# Nanobody variants against a DUF1376 domain-containing protein

The target was a DUF1376 domain-containing protein from Hymenobacter elongatus.

Target sequence: MHRLPPARPVRAHGCRSLHPHSLLGMKASVFLFHTGDFLSSPDVQPMEAHEVGAYCLLLFNSWQSDRPGYLTADANRLRRTARLSADQWADSRELLLGKFPLAAEEPSLRCSPRLVQEVK

Starting nanobody, numbered sequentially along the chain: QVQLVESGGGLVQPGGSLRLSCAASGFYIRLRIMGWFRQDPGKEREFVAALFVSDGSAAYADSVKGRFTISRDNAKNTLYLQMNNPKPEDTAVYYCARLIYVSDVYTPSSVAYWGQGTQVTVSS

None of these binders was made or assayed, and all structures and effects on binding are predictions.

## 1. V53P and Y106F

Replacing V53 in the binder's CDR2 with proline and Y106 in CDR3 with phenylalanine gave a poorer predicted binder than the starting nanobody. Proline restricts the backbone, while phenylalanine keeps the aromatic ring without its hydroxyl. Neither sequence could be placed reliably on the target, so contacts could not explain the difference. The starting nanobody remained the template, meaning the best design so far and the basis for the next variant.

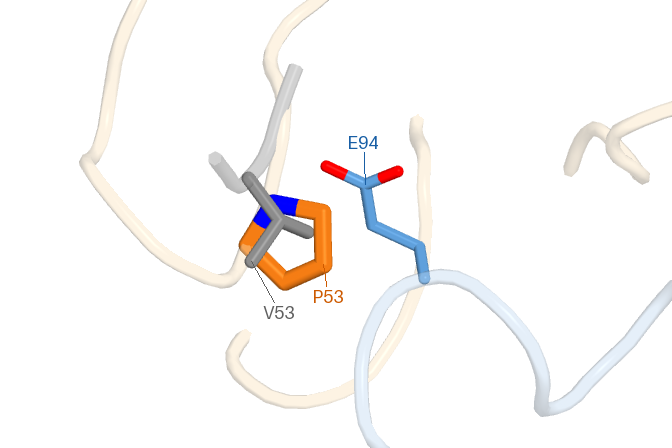
V53P near target E94, with the old side chain in gray, the new one in orange and target residues in blue. Only one of the repeated predictions is pictured each time, with dashes for its possible hydrogen bonds; some don't hold up in repeat predictions, and the text doesn't count them.

## 2. L31M and L99I

The variant with L31M in CDR1 and L99I in CDR3 was a poorer predicted binder than the template. Both positions stayed hydrophobic, one gaining a longer, flexible chain and the other a branch nearer the backbone. The binding mode was still uncertain and offered no explanation. Both leucines were retained.

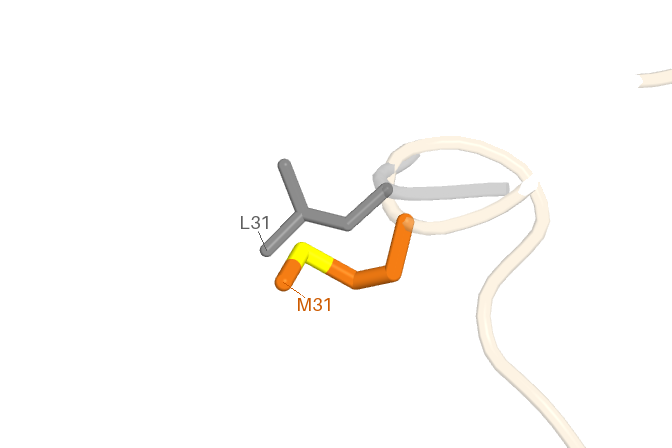
L31M, with no target residue near enough to be drawn.

## 3. R30E and A112R

R30E in CDR1, together with A112R in CDR3, made the nanobody a poorer predicted binder. The pair reversed a positive charge in one loop and introduced one in the other. With no dependable model of the complex, neither charge could be assigned a partner on the target, and the template stayed as it was.

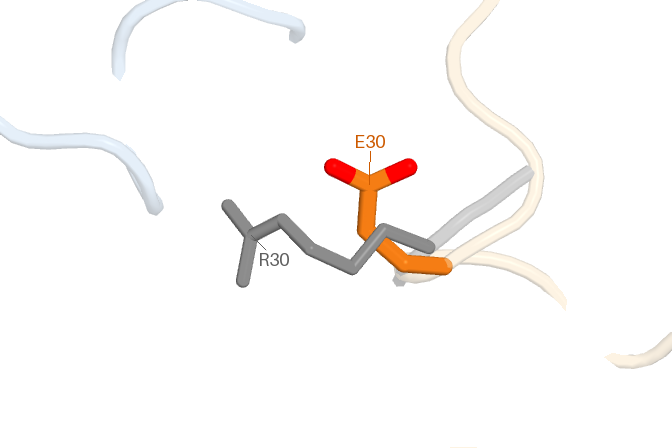
R30E, with no target residue within drawing range.

## 4. R32L and V53T

A poorer predicted binder resulted from combining R32L in CDR1 with V53T in CDR2. Leucine removed a charge, and threonine put a hydroxyl on a side chain shaped much like valine. The position on the target remained unresolved, leaving the cause open. Neither replacement was kept.

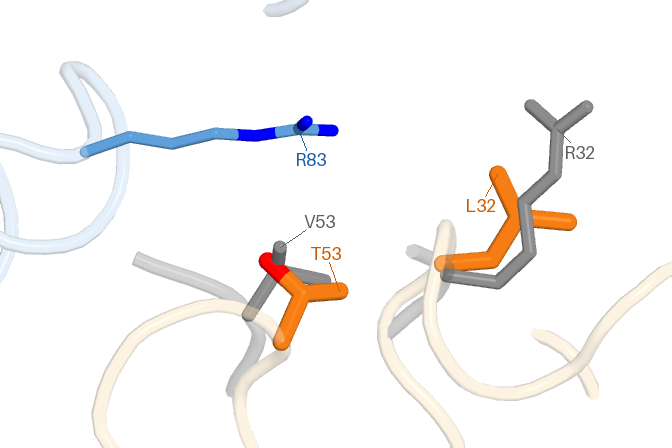
R32L and V53T, shown with target R83.

## 5. Y28H and L99P

With Y28H in CDR1 and L99P in CDR3, the variant was a poorer predicted binder. Histidine offered a smaller, more polar ring, and proline removed a backbone hydrogen bond donor near the base of CDR3. There were no trustworthy contacts against which to judge either effect, and both replacements were dropped.

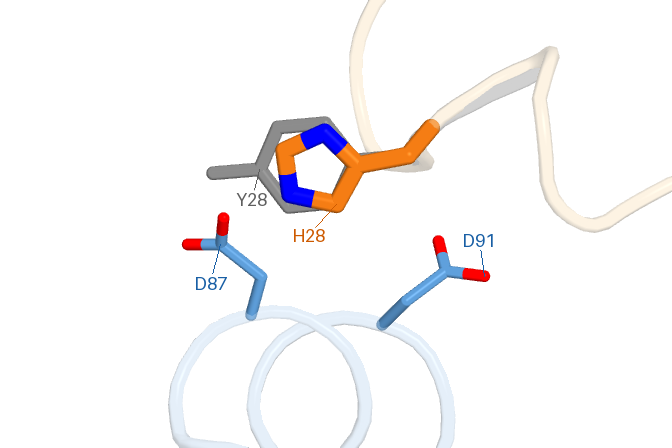
Y28H, shown with target D87 and D91.

## 6. I100K and Y101D

The adjacent CDR3 replacements I100K and Y101D produced a poorer predicted binder. Charged side chains are generally more costly to bury than the aliphatic and aromatic ones they displaced. Whether that mattered here was unclear, since neither design had a well-defined interface. The template was unchanged.

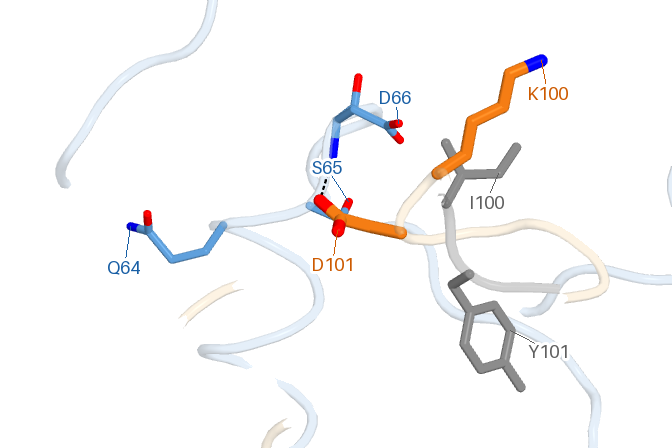
I100K and Y101D, shown with target Q64, S65 and D66.

## 7. Y28Q and R30Y

Pairing Y28Q with R30Y in CDR1 gave a poorer predicted binder. In effect, the loop's tyrosine moved along by two positions, a neutral amide took its former place and a positive charge disappeared. The modelled complex was too uncertain to show why this fared worse, and the pair was discarded.

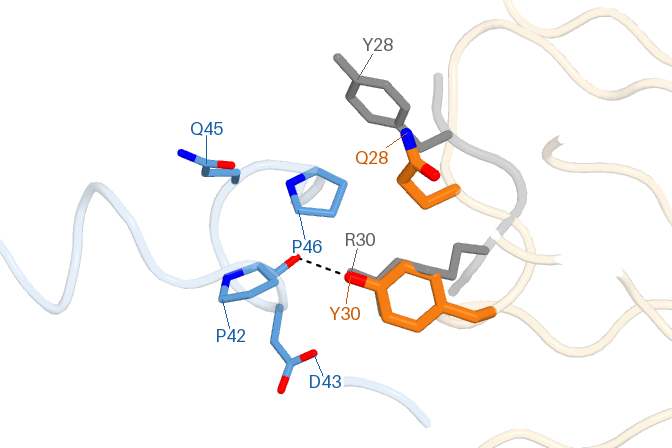
Y28Q and R30Y near target P42, D43, Q45 and P46.

## 8. R30Y and Y101N

R30Y in CDR1, this time with Y101N in CDR3, yielded a poorer predicted binder. Asparagine replaced a broad ring with a short polar group, and no reliable interface emerged. Both variants containing Y30 had fallen behind, but each also lost a tyrosine elsewhere, so R30Y alone could not be blamed. The starting nanobody continued as the template.

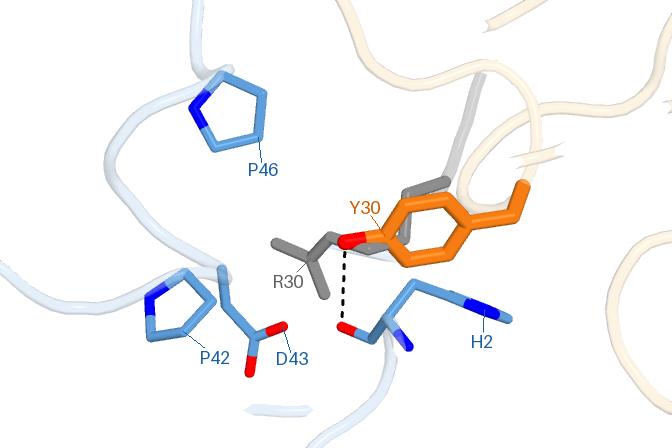
R30Y near target H2, P42, D43 and P46.

## 9. L31T and Y101W

The combination of L31T in CDR1 and Y101W in CDR3 was a better predicted binder. Unlike the template, it had an interface defined well enough to read. Binder T31 lay against target P46, in a loop, and L95, in a helix. Binder W101 rested against target R93 and E94, and its backbone formed a hydrogen bond with the backbone of target A90.

Threonine's compact side chain may have suited the space beside the target's proline and leucine. Tryptophan's broad ring could cover the nonpolar stems of arginine and glutamate, although the backbone bond itself needed no particular side chain. The individual contributions were not separated. Both replacements entered the new template.

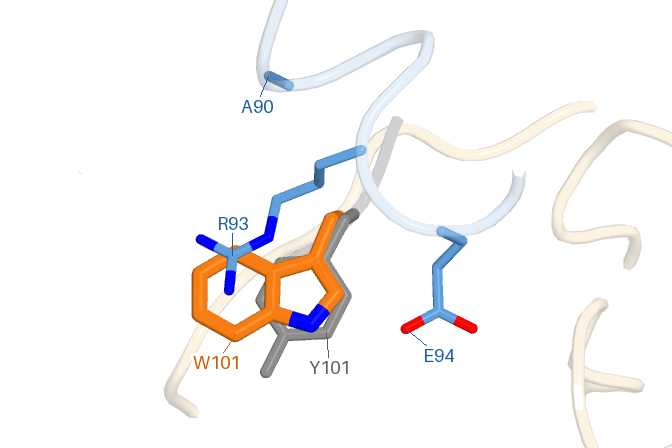
Y101W beside target A90, R93 and E94.

## 10. Y28V and V53I

Introducing Y28V in CDR1 and V53I in CDR2 made a far poorer predicted binder. In the template, binder Y28 had leaned on target P46 and binder V53 on target E94. The variant no longer had a dependable position on the target.

Aromatic rings often stack well against proline, and valine may have been too short to take over that role. Isoleucine might also have crowded the helix around target E94. Either could account for the loss, and neither was carried forward.

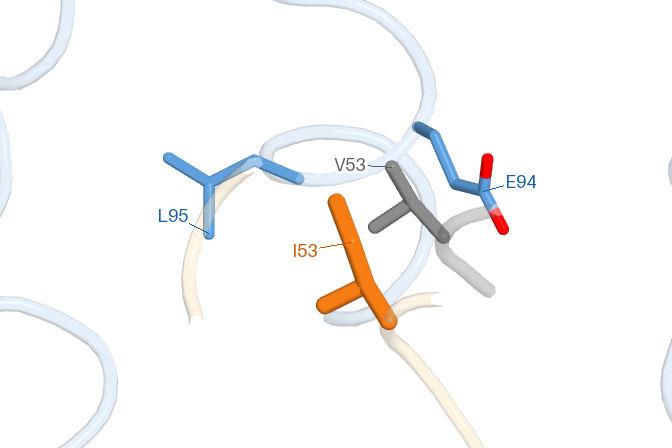
V53I beside target E94 and L95.

## 11. R30Q and V53P

R30Q in CDR1 and V53P in CDR2 together gave a far better predicted binder. Binder R30 had made a salt bridge with target D43, a hydrogen bond to the backbone of target P42 and contact with target P46. Q30 gave up those polar bonds and only grazed P46. Meanwhile, binder P53 touched both E94 and L95 of the target, where valine had reached only E94. The nanobody shifted, and its S54 gained a hydrogen bond to the backbone of target L95.

Proline may have held CDR2 in a shape that fitted the helix, while losing the arginine may have freed the nanobody to settle there. V53P had also appeared in unsuccessful variant 1, so any benefit could depend on the surrounding sequence. This variant became the template, with both replacements.

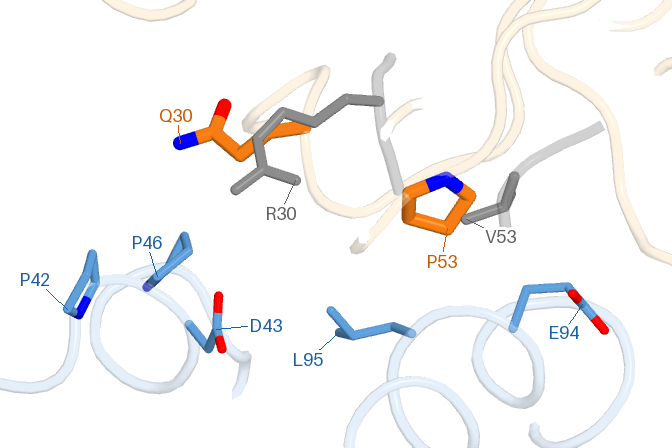
R30Q and V53P, shown with target P42, D43, P46, E94 and L95.

## 12. R32M and W101E

The variant carrying R32M in CDR1 and W101E in CDR3 was a far poorer predicted binder. In the template, binder R32 had formed salt bridges with target E48, E51 and D91 and lain against D91. Binder W101 had covered target R93 and E94 while bonding through its backbone to target A90.

The new complex could not be modelled with confidence. Methionine is long but has no charge to offer an acidic cluster, and glutamate removed the ring while bringing a negative charge toward target E94. Both were plausible causes, and the template was retained.

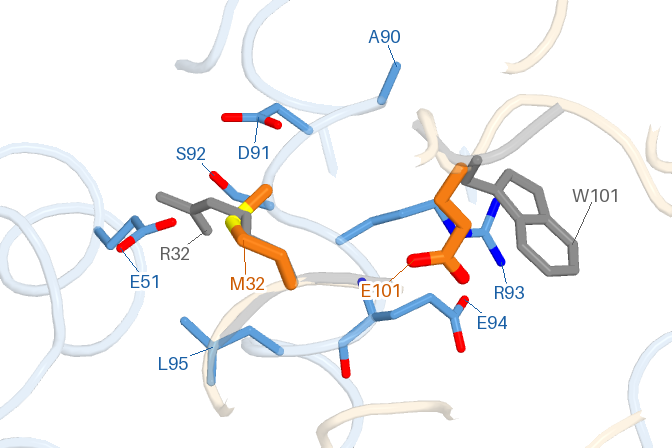
R32M and W101E, shown with target E51, A90, D91, R93 and E94.

## 13. F52W and S54R

A far poorer predicted binder came from the CDR2 pair F52W and S54R. Binder F52 had only brushed target E94, while binder S54 had supplied the hydrogen bond to the backbone of target L95. After the replacements, the binding mode became uncertain.

Both new side chains were larger and may have disturbed the loop's fit against the helix. Arginine's charge could also have been poorly suited to the vicinity of target L95. Their effects were not isolated, and both were left behind.

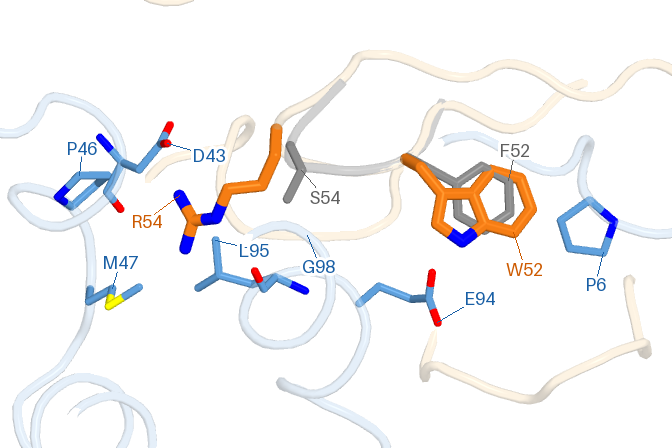
F52W and S54R, shown with target D43, P46, E94, L95 and G98.

## 14. R32N and I33R

With R32N and I33R in CDR1, the nanobody was a far poorer predicted binder. The template's R32 had engaged target E48, E51 and D91, and its I33 had rested against target E94. The variant had no reliable placement.

The loop still held an arginine, one position further along, but this did not preserve the interface. Neighbouring side chains often point in different directions, so R33 may have missed the acidic cluster, while the short, neutral N32 could not form salt bridges. The template kept R32 and I33.

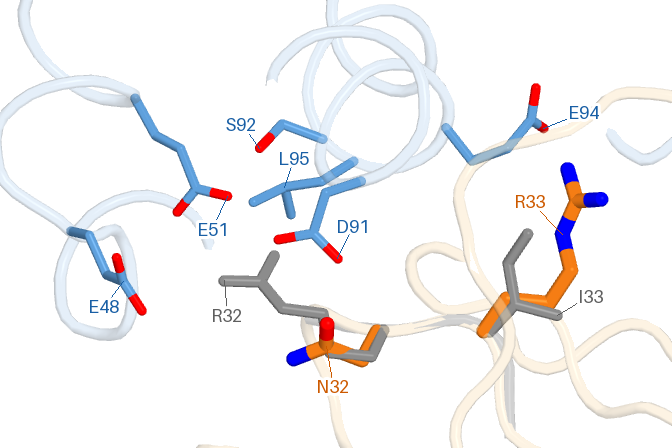
R32N and I33R, shown with target E48, E51, D91 and E94.

## 15. T31I and R32Y

T31I and R32Y, both in CDR1, led to a far poorer predicted binder. The contacts of binder T31 with target P46 and L95, and the salt bridges of binder R32, gave way to an ill-defined complex. Isoleucine may have been too bulky at position 31, and tyrosine could not balance the target's acidic cluster.

Every variant lacking R32 had now fared worse than its template. This suggested a need for the positive charge, though each had carried a second replacement. The pair was not adopted.

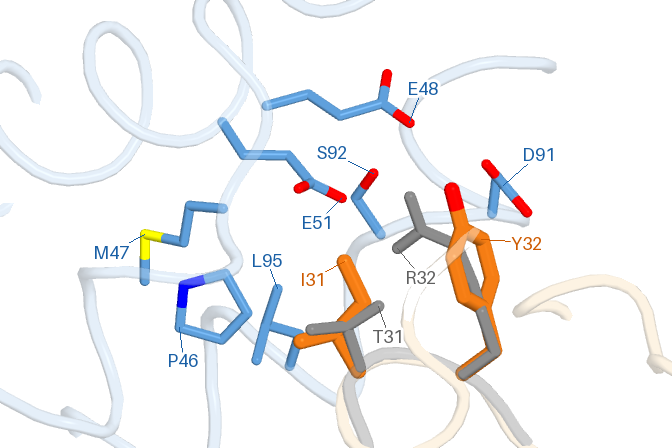
T31I and R32Y, shown with target P46, E48, E51, D91 and L95.

## 16. D55E and S57A

The CDR2 replacements D55E and S57A gave a comparable predicted binder, neither clearly better nor poorer. Binder D55 and S57 had made no consistent contact with the target. The longer E55 just reached target R11, and the nonpolar A57 sat against target P9.

The nanobody shifted, bringing its F52 more firmly against target E94 but losing the hydrogen bond from its S54 to target L95. These gains and losses may have cancelled out, or may simply have mattered little. The template did not change.

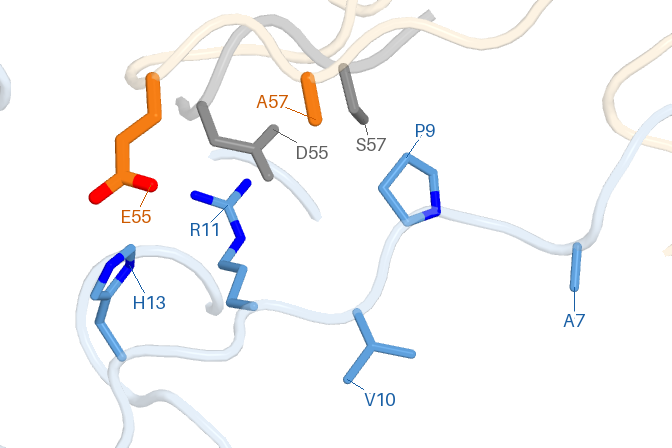
D55E and S57A near target A7, P9, V10, R11 and H13.

## 17. P53V and S54Y

Combining P53V with S54Y in CDR2 produced a poorer predicted binder. Binder V53 touched target E94 and L95, as proline had. Binder Y54 preserved the hydrogen bond to the backbone of target L95 and added contacts with target D43, L95 and G98.

Elsewhere, however, binder R32 lost its close packing against target D91, and binder W101 lost contact with target E94. The larger tyrosine, or a loop no longer constrained by proline, may have eased CDR1 and CDR3 away from the helix. The extra local contacts brought no overall gain, and P53 and S54 stayed in the template.

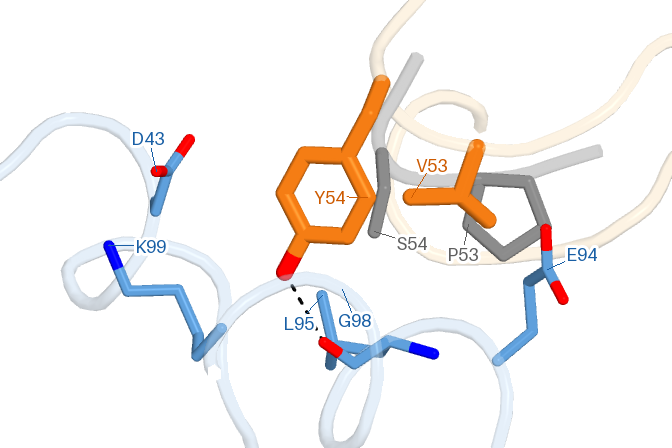
P53V and S54Y beside target D43, E94, L95, G98 and K99.

## 18. S54G and S57K

The nanobody with S54G and S57K in CDR2 was a poorer predicted binder. Glycine at position 54 lost the hydrogen bond to the backbone of target L95 and made no lasting contact. K57, like the serine before it, found no stable partner, and the nanobody moved on the target.

Variant 16 had lost the same bond without a clear penalty, so the bond alone was an incomplete explanation. Glycine may also have loosened the loop, with lysine supplying nothing in return. Neither replacement was kept.

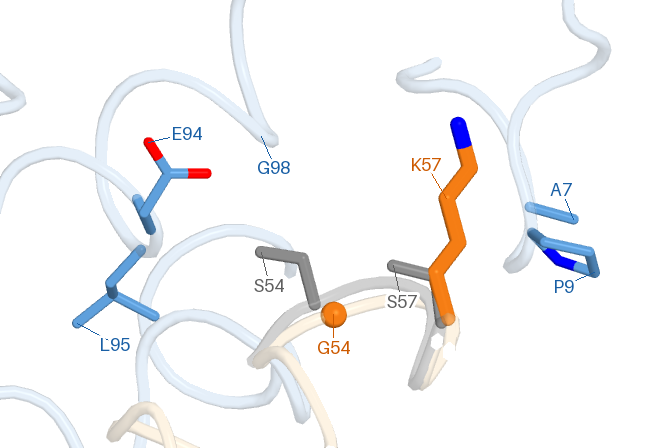
S54G and S57K near target A7, P9, E94, L95 and G98.

## The final design

The best design was variant 11, which differed from the start by R30Q, L31T, V53P and Y101W. It was a far better predicted binder than the starting nanobody, although confidence in its interface was only moderate.

Final sequence: QVQLVESGGGLVQPGGSLRLSCAASGFYIQTRIMGWFRQDPGKEREFVAALFPSDGSAAYADSVKGRFTISRDNAKNTLYLQMNNPKPEDTAVYYCARLIWVSDVYTPSSVAYWGQGTQVTVSS

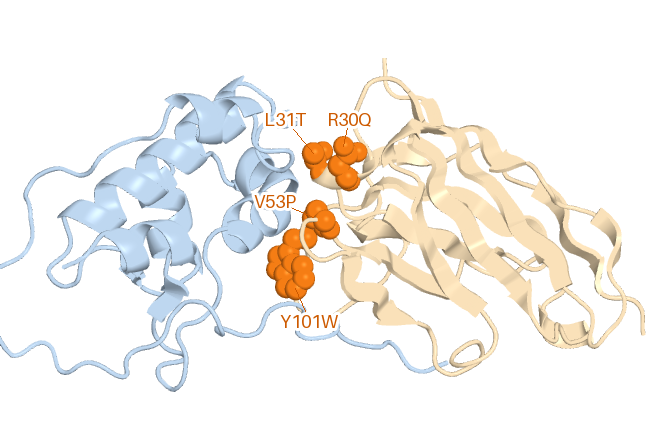
The whole final complex, with the target in pale blue, the binder in pale orange and side chains that differ from the start as orange spheres.

## What the predictions favored

The modelled site centred on the target's helical residues A90, D91, R93, E94 and L95, together with P46, E48 and E51. The predictions favored positive charge facing its acidic cluster: binder R32 paired with target E48, E51 and D91, and binder R98, which was never varied, also paired with D91.

Around those charges, they favored closely fitting, uncharged side chains. In CDR1, these were an aromatic Y28 against target P46, a compact T31 against target P46 and L95, and a hydrophobic I33 against target E94. In CDR2, a rigid P53 met target E94 and L95, and a small, polar S54 bonded to the backbone of L95. In CDR3, I100 lay against target A90, and the large ring of W101 covered target R93 and E94 while its backbone bonded to A90. Binder position 30 did not need its salt bridge to target D43, and positions 55 and 57 tolerated modest changes.

Because all replacements came in pairs, preferences at single positions remained inferences. With that limit, the predictions argued against removing or moving the binder's charge at 32, giving up its rings at 28 and 101, putting charges at 33, 100 or 101, and adding bulk at 31 or across 52 to 54.